# Mutating a nanobody against a DUF6916 domain-containing protein

Target, the DUF6916 domain-containing protein from Pseudoalteromonas phenolica: MPENEQQEIGDINFAQSLIKLSLESLKPMEGNTIEITSLTSNQSFKAQIDEVVIGKTEGKRWESFVIYLDVCPKQDVVLTQGYYRVNFNELGIYDLFSSPNSETELEFCFNFDKKLRAEEKALKTS

Starting nanobody, numbered sequentially along the chain: DVQLVESGGGLVQPGGSLRLSCAASESSFTSYATAWYRQGPGEQRELVAVIFRGGDTYYADSVKGRFTISRDNAKNMVYLLMSNLRPEDTAVYYCNRRPNRPWGQGTQVTVSS

All structures here were computer-generated, and the effects on binding were predicted from them rather than measured.

## Design 1: F52->I

The CDR2 mutation F52->I was predicted to improve binding. The phenylalanine had rested against target D70, P73 and T104. Isoleucine kept D70, gave up the other two and reached Q48. Next door, binder R53 lost touch with target G31 but gained a backbone hydrogen bond with Q48. A compact, branched side chain may have let the loop settle closer to that strand. This design became the parent.

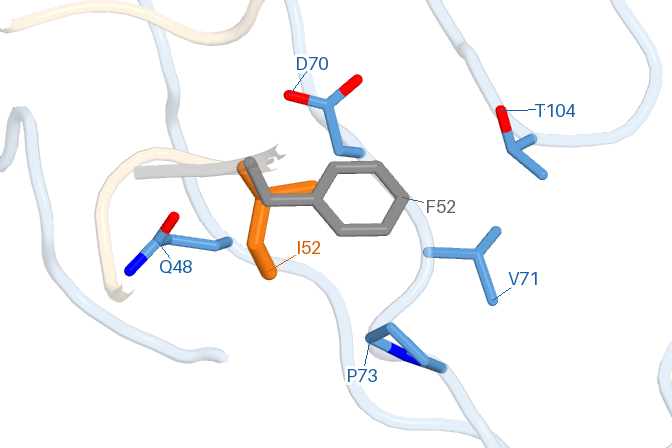
F52->I with target Q48, D70, V71, P73 and T104, showing the old side chain in gray, the new one in orange and the target in blue. Throughout, dashed lines are the polar contacts of just the one model drawn; a bond that most other predictions lack is treated as absent in the text.

## Design 2: A33->H, R97->Y, R98->H

Combining A33->H in CDR1 with R97->Y and R98->H in CDR3 was expected to reduce affinity sharply. In the parent, A33 made a backbone hydrogen bond with target D50. R97 formed a salt bridge with target E51, while R98 paired with D50, E51 and E105 and leaned on Y68.

The variant could not be placed reliably on the target. Tyrosine is neutral and histidine mostly so, which makes lost charge pairing a plausible cause, though the histidine at 33 could also have contributed. The parent was kept.

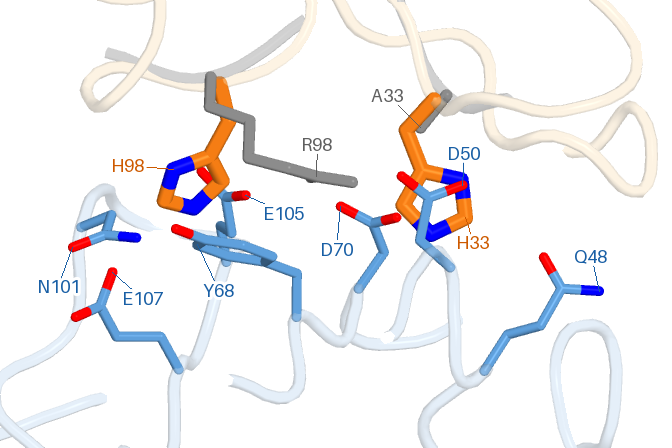
R98->H and A33->H laid onto the parent's pose, near target D50, Y68, D70 and E105.

## Design 3: A33->V, D56->K

With A33->V in CDR1 and D56->K in CDR2, the modelled interaction got much weaker. Valine preserved the backbone hydrogen bond with target D50 and added contact with D50 and D70. Lysine lay against target P73, as the aspartate had. Binder R97 even gained a salt bridge with D50, and R98 fitted against target E105.

These contacts do not explain the loss. Putting a greasy side chain beside two carboxylates might have been costly, as might reversing the charge at 56, but neither was tested alone. Both mutations were dropped.

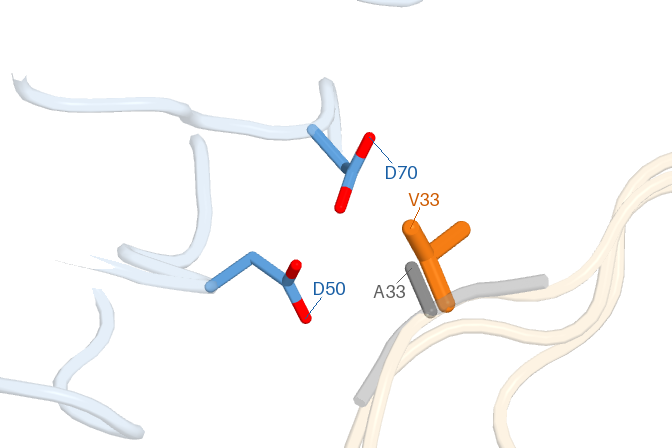
A33->V beside target D50 and D70.

## Design 4: Y32->R

Y32->R, in CDR1, was predicted to impair binding. The tyrosine ring had lain across target D50 and E51. Arginine stayed against E51 and formed salt bridges with it and E30, but it left D50 and came close to the target's positively charged K27. Binder R53 also lost its snug fit against D50, while R98 picked up contact with D50 and E105.

Repulsion from K27 and the loss of the ring probably outweighed the new ion pairs. Even an acidic patch can have a basic residue within reach of a long side chain. Y32 stayed.

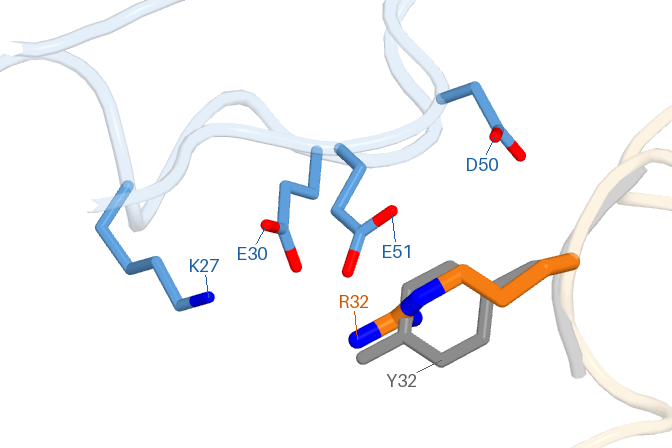
Y32->R among target K27, E30, D50 and E51.

## Design 5: N100->D

The CDR3 mutation N100->D left predicted affinity about the same. In the parent, the asparagine was hydrogen-bonded to target Y68. Aspartate lost that bond and put a negative charge near target E107, and binder R98 lost its salt bridge with E105. These changes looked unfavorable on paper, so the contacts involved were probably contributing little. The parent was unchanged.

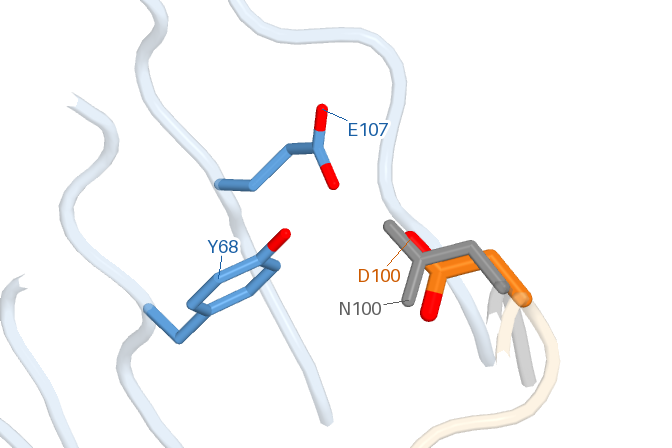
N100->D with target Y68 and E107.

## Design 6: D56->N, Y58->H

A large drop in affinity was expected from the CDR2 pair D56->N and Y58->H. Binder D56 had touched target P73, and Y58 had covered T104, both on target loops. The mutations removed a negative charge and substituted a smaller, more polar ring, and no dependable binding mode emerged. Either could have mattered, and neither was kept.

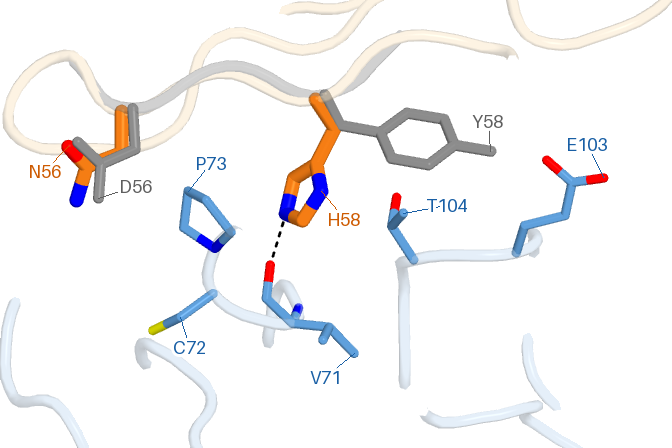
Y58->H and D56->N near target C72, P73, E103 and T104.

## Design 7: R97->G, R101->K

The modelled interaction hardly changed with R97->G and R101->K, both in CDR3. Glycine gave up the salt bridge from R97 to target E51 and only grazed E105. R101 had no consistent target contact in this parent, and its lysine replacement sat near the target's K56, a like charge.

The R97 salt bridge therefore seemed dispensable, perhaps because binder R98 also paired with E51 in the parent. With no predicted gain, both arginines were retained.

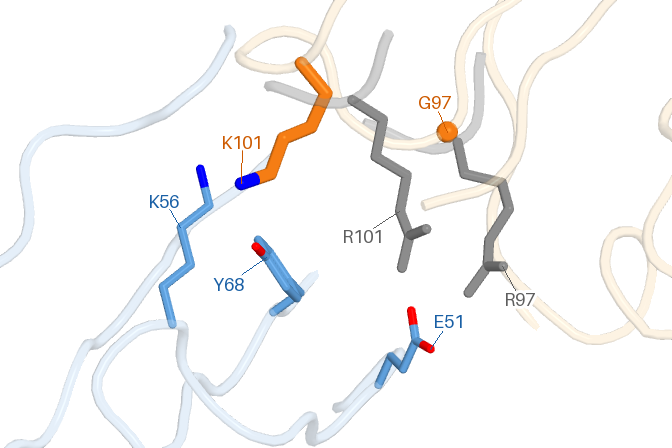
R97->G and R101->K with target E51, K56 and Y68.

## Design 8: Y32->F, I52->P, R98->K

Together, Y32->F, I52->P and R98->K, one in each CDR, were predicted to impair binding severely. In the parent, Y32 met target D50 and E51, I52 met Q48 and D70, and R98 engaged D50, E51, Y68 and E105. The variant had no trustworthy placement.

Phenylalanine keeps the ring and lysine keeps the charge, although both offer fewer hydrogen bonds. Proline removes a backbone NH and restricts the chain, so distortion of CDR2 was a reasonable but unproven suspect. The set was discarded.

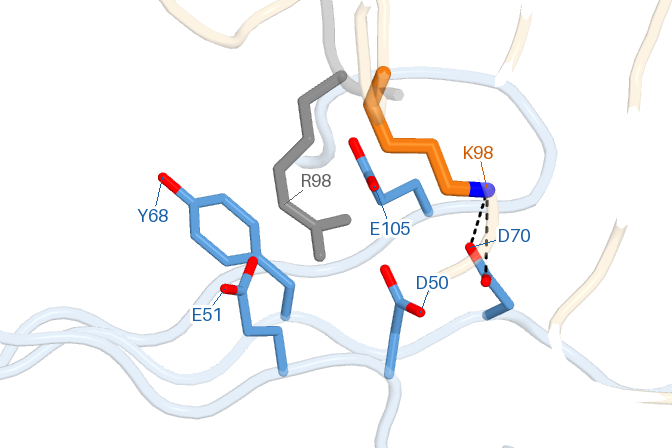
R98->K among target D50, E51, Y68, D70 and E105.

## Design 9: I52->P, G54->R

Pairing I52->P with G54->R in CDR2 made the modelled interaction far weaker. Proline again replaced the side chain that sat against target Q48 and D70. G54 had made no lasting contact, but it directly followed binder R53, which was closely engaged with the target.

The binding mode became too uncertain to read new contacts from. A stiffened backbone, crowding by the arginine, or both could have displaced the loop. The parent stood.

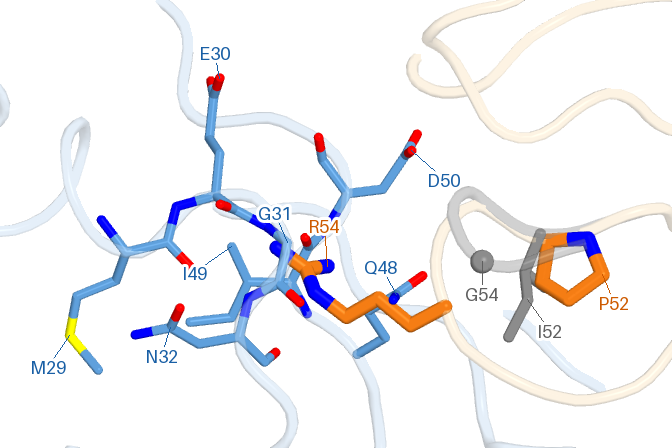
G54->R and I52->P overlaid on the parent's pose, near target E30, G31, Q48 and D50.

## Design 10: Y32->G, I52->H, G54->W

Y32->G in CDR1, with I52->H and G54->W in CDR2, was expected to reduce affinity greatly. Glycine removed the ring that covered target D50 and E51, histidine brought a polar ring to the Q48 and D70 contact, and tryptophan added bulk where there had been no side chain. No convincing complex was obtained, and the effects could not be separated. None was carried forward.

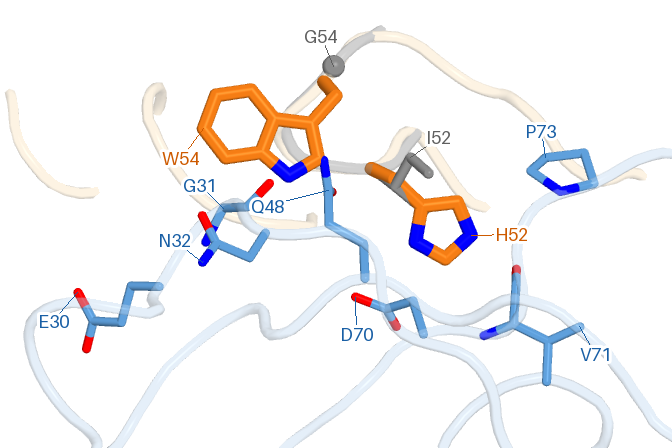
G54->W and I52->H superimposed on the parent's pose, by target G31, Q48, D70 and P73.

## Design 11: G54->S, D56->E, N100->D

With G54->S and D56->E in CDR2 and N100->D in CDR3, the modelled interaction got stronger. Where glycine had lacked a stable contact, serine hydrogen-bonded to target Q48 through both backbone and side chain. Glutamate kept the negative charge at 56 and the contact with target P73. D100 again traded its bond to target Y68 for a spot near E107. Binder R98 lost its salt bridges with D50 and E105, though it now lay against E105.

Since N100->D alone had been neutral, the gain probably came from CDR2. A small polar residue reaching Q48 was the likeliest explanation, but it was not isolated from D56->E. All three mutations passed into the new parent.

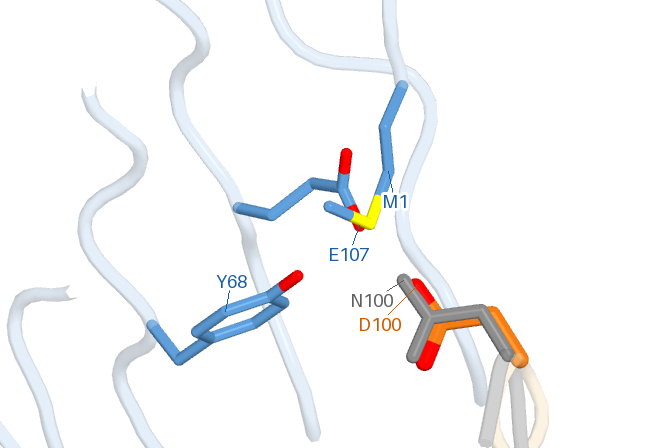
N100->D with target M1, Y68 and E107.

## Design 12: V50->L

V50->L, at the start of CDR2, was predicted to impair binding heavily. Both valine and leucine only brushed target T104, so the visible changes lay elsewhere. The binder's framework residue L47 lost contact with target E103, and binder P99 lost N101.

Valine may have been supporting the shape of the binding surface, with the longer leucine pushing its neighbors off that target loop. A conservative swap at the fringe of an interface can still be costly. V50 was retained.

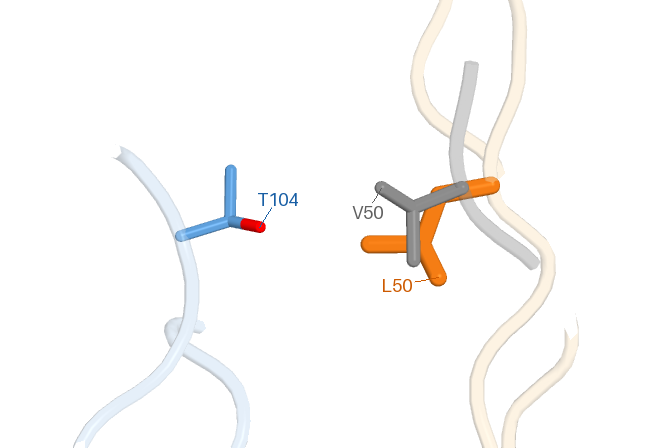
V50->L next to target T104.

## Design 13: S54->K, T57->I

Affinity was expected to fall steeply with the CDR2 mutations S54->K and T57->I. Serine had been hydrogen-bonded to target Q48, whereas T57 had only skimmed P73. The variant found no reliable position on the target.

Lysine joined arginine and tryptophan as large residues at 54 in designs predicted to bind far more weakly. That suggested limited room there, although each came with other mutations. The parent was kept.

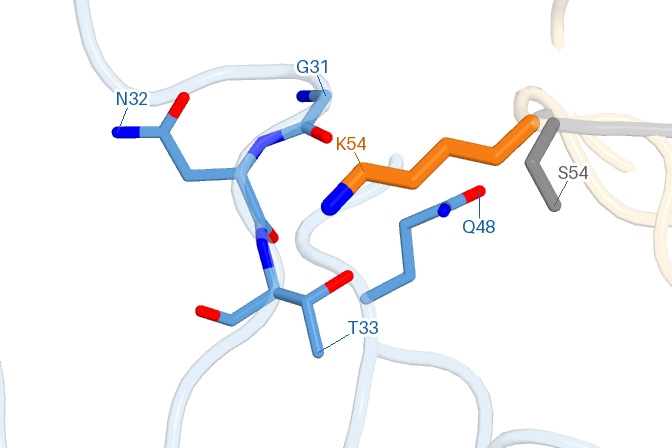
S54->K laid onto the parent's pose, near target G31, N32, T33 and Q48.

## Design 14: R53->I, S54->N

The neighboring CDR2 mutations R53->I and S54->N greatly weakened the modelled interaction. R53 had stretched along target E30, G31, Q48 and D50, with a salt bridge to E30, a backbone hydrogen bond with Q48 and a hydrogen bond to the D50 backbone. S54 had added its own bonds to Q48.

Isoleucine offers none of arginine's charge or side-chain hydrogen bonding, which could explain why no credible binding mode remained. The asparagine's share was unknown, and both mutations were dropped.

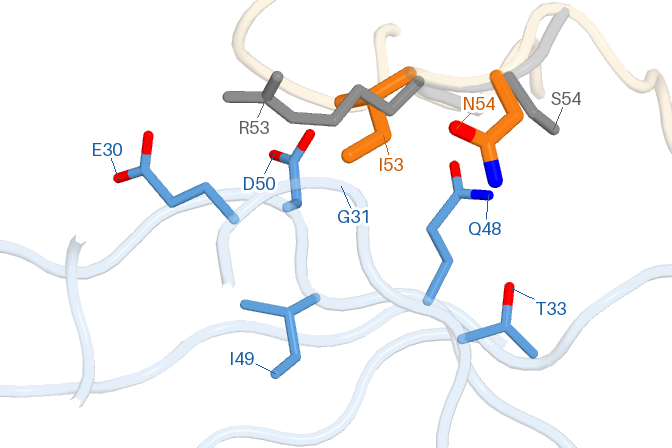
R53->I and S54->N overlaid on the parent's pose, with target E30, G31, Q48 and D50.

## Design 15: R53->Y

On its own, R53->Y in CDR2 was predicted to impair binding drastically. The arginine's network with target E30, G31, Q48 and D50 disappeared, and the nanobody adopted a different pose, with the tyrosine making only glancing contact with target N111.

This single mutation pointed to R53 as an anchor. Like isoleucine, tyrosine supplies nonpolar surface but no positive charge, and this acidic site appeared to need a long, charged hydrogen-bond donor. R53 stayed.

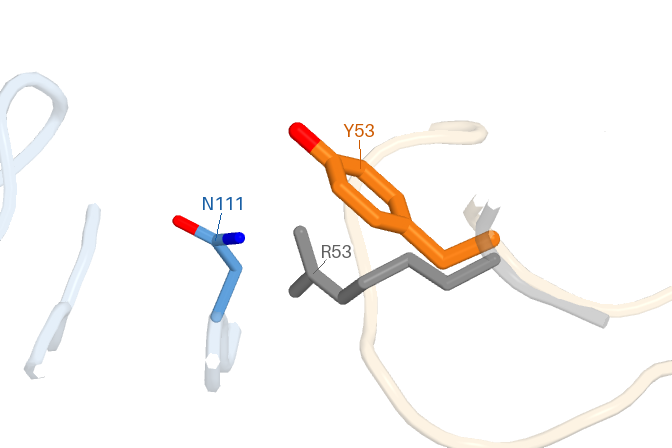
R53->Y near target N111, with the parent laid onto the variant's pose.

## Design 16: A33->K, R101->L

A33->K in CDR1, together with R101->L in CDR3, was expected to enhance affinity. Lysine kept the backbone hydrogen bond with target D50, ran alongside D70 and formed salt bridges with D70 and E105. Neither arginine nor leucine at 101 held a consistent target contact. Binder R98 shifted from E105 onto target E51 and V53, P99 met Y68, and D100 was no longer close to E107.

K33 was the likelier source of the gain, although R101->L may have helped rearrange CDR3. Unlike the valine and histidine tried earlier, lysine offered both reach and a full positive charge for this acidic spot. Both mutations were kept.

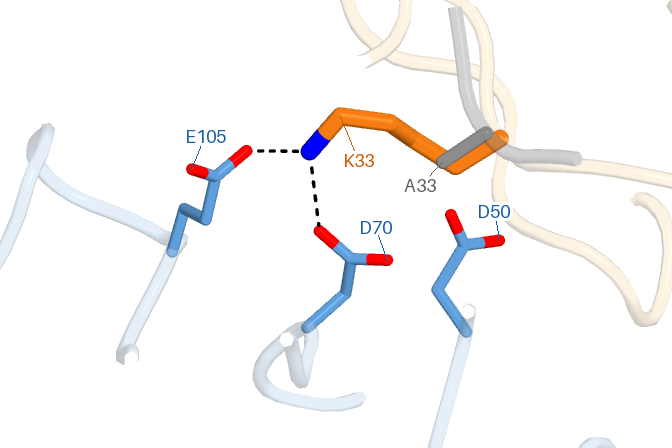
A33->K with target D50, D70 and E105.

## The resulting nanobody

Design 16 was the best overall, carrying A33->K, F52->I, G54->S, D56->E, N100->D and R101->L. It was predicted to bind far more strongly than the starting nanobody, with a confidently modelled interface.

Its sequence: DVQLVESGGGLVQPGGSLRLSCAASESSFTSYKTAWYRQGPGEQRELVAVIIRSGETYYADSVKGRFTISRDNAKNMVYLLMSNLRPEDTAVYYCNRRPDLPWGQGTQVTVSS

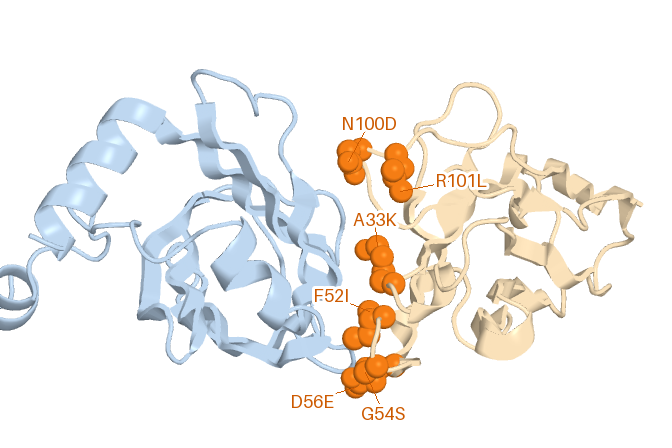
The whole final complex, with the target in pale blue, the nanobody in pale orange and the side chains that differ from the start as orange spheres.

## What this target wants from a binder

The predictions favored well-placed positive charges against the target's acidic face. Binder R53 had the clearest support, spanning target E30, G31, Q48 and D50. K33 reached target D70 and E105, and R98 engaged E51, V53 and Y68, though neither was tested alone. Binder positions 97, 100 and 101 looked more forgiving.

Around those charges, the models preferred the aromatic Y32 over target D50 and E51, a compact hydrophobic I52 against Q48 and D70, and a small residue such as S54 bonding to Q48. Along the target's loops, the best design kept an acidic residue at 56 by P73, Y58 against T104 and L47 against E103.

The single mutations argued against replacing R53 with an uncharged ring, lengthening V50 to leucine, or putting arginine at 32, within reach of target K27. More tentatively, the combinations disfavored proline at 52, bulk at 54 and losing the negative charge at 56. Extra salt bridges did not guarantee stronger predicted binding, so each new charge was best judged by everything around it.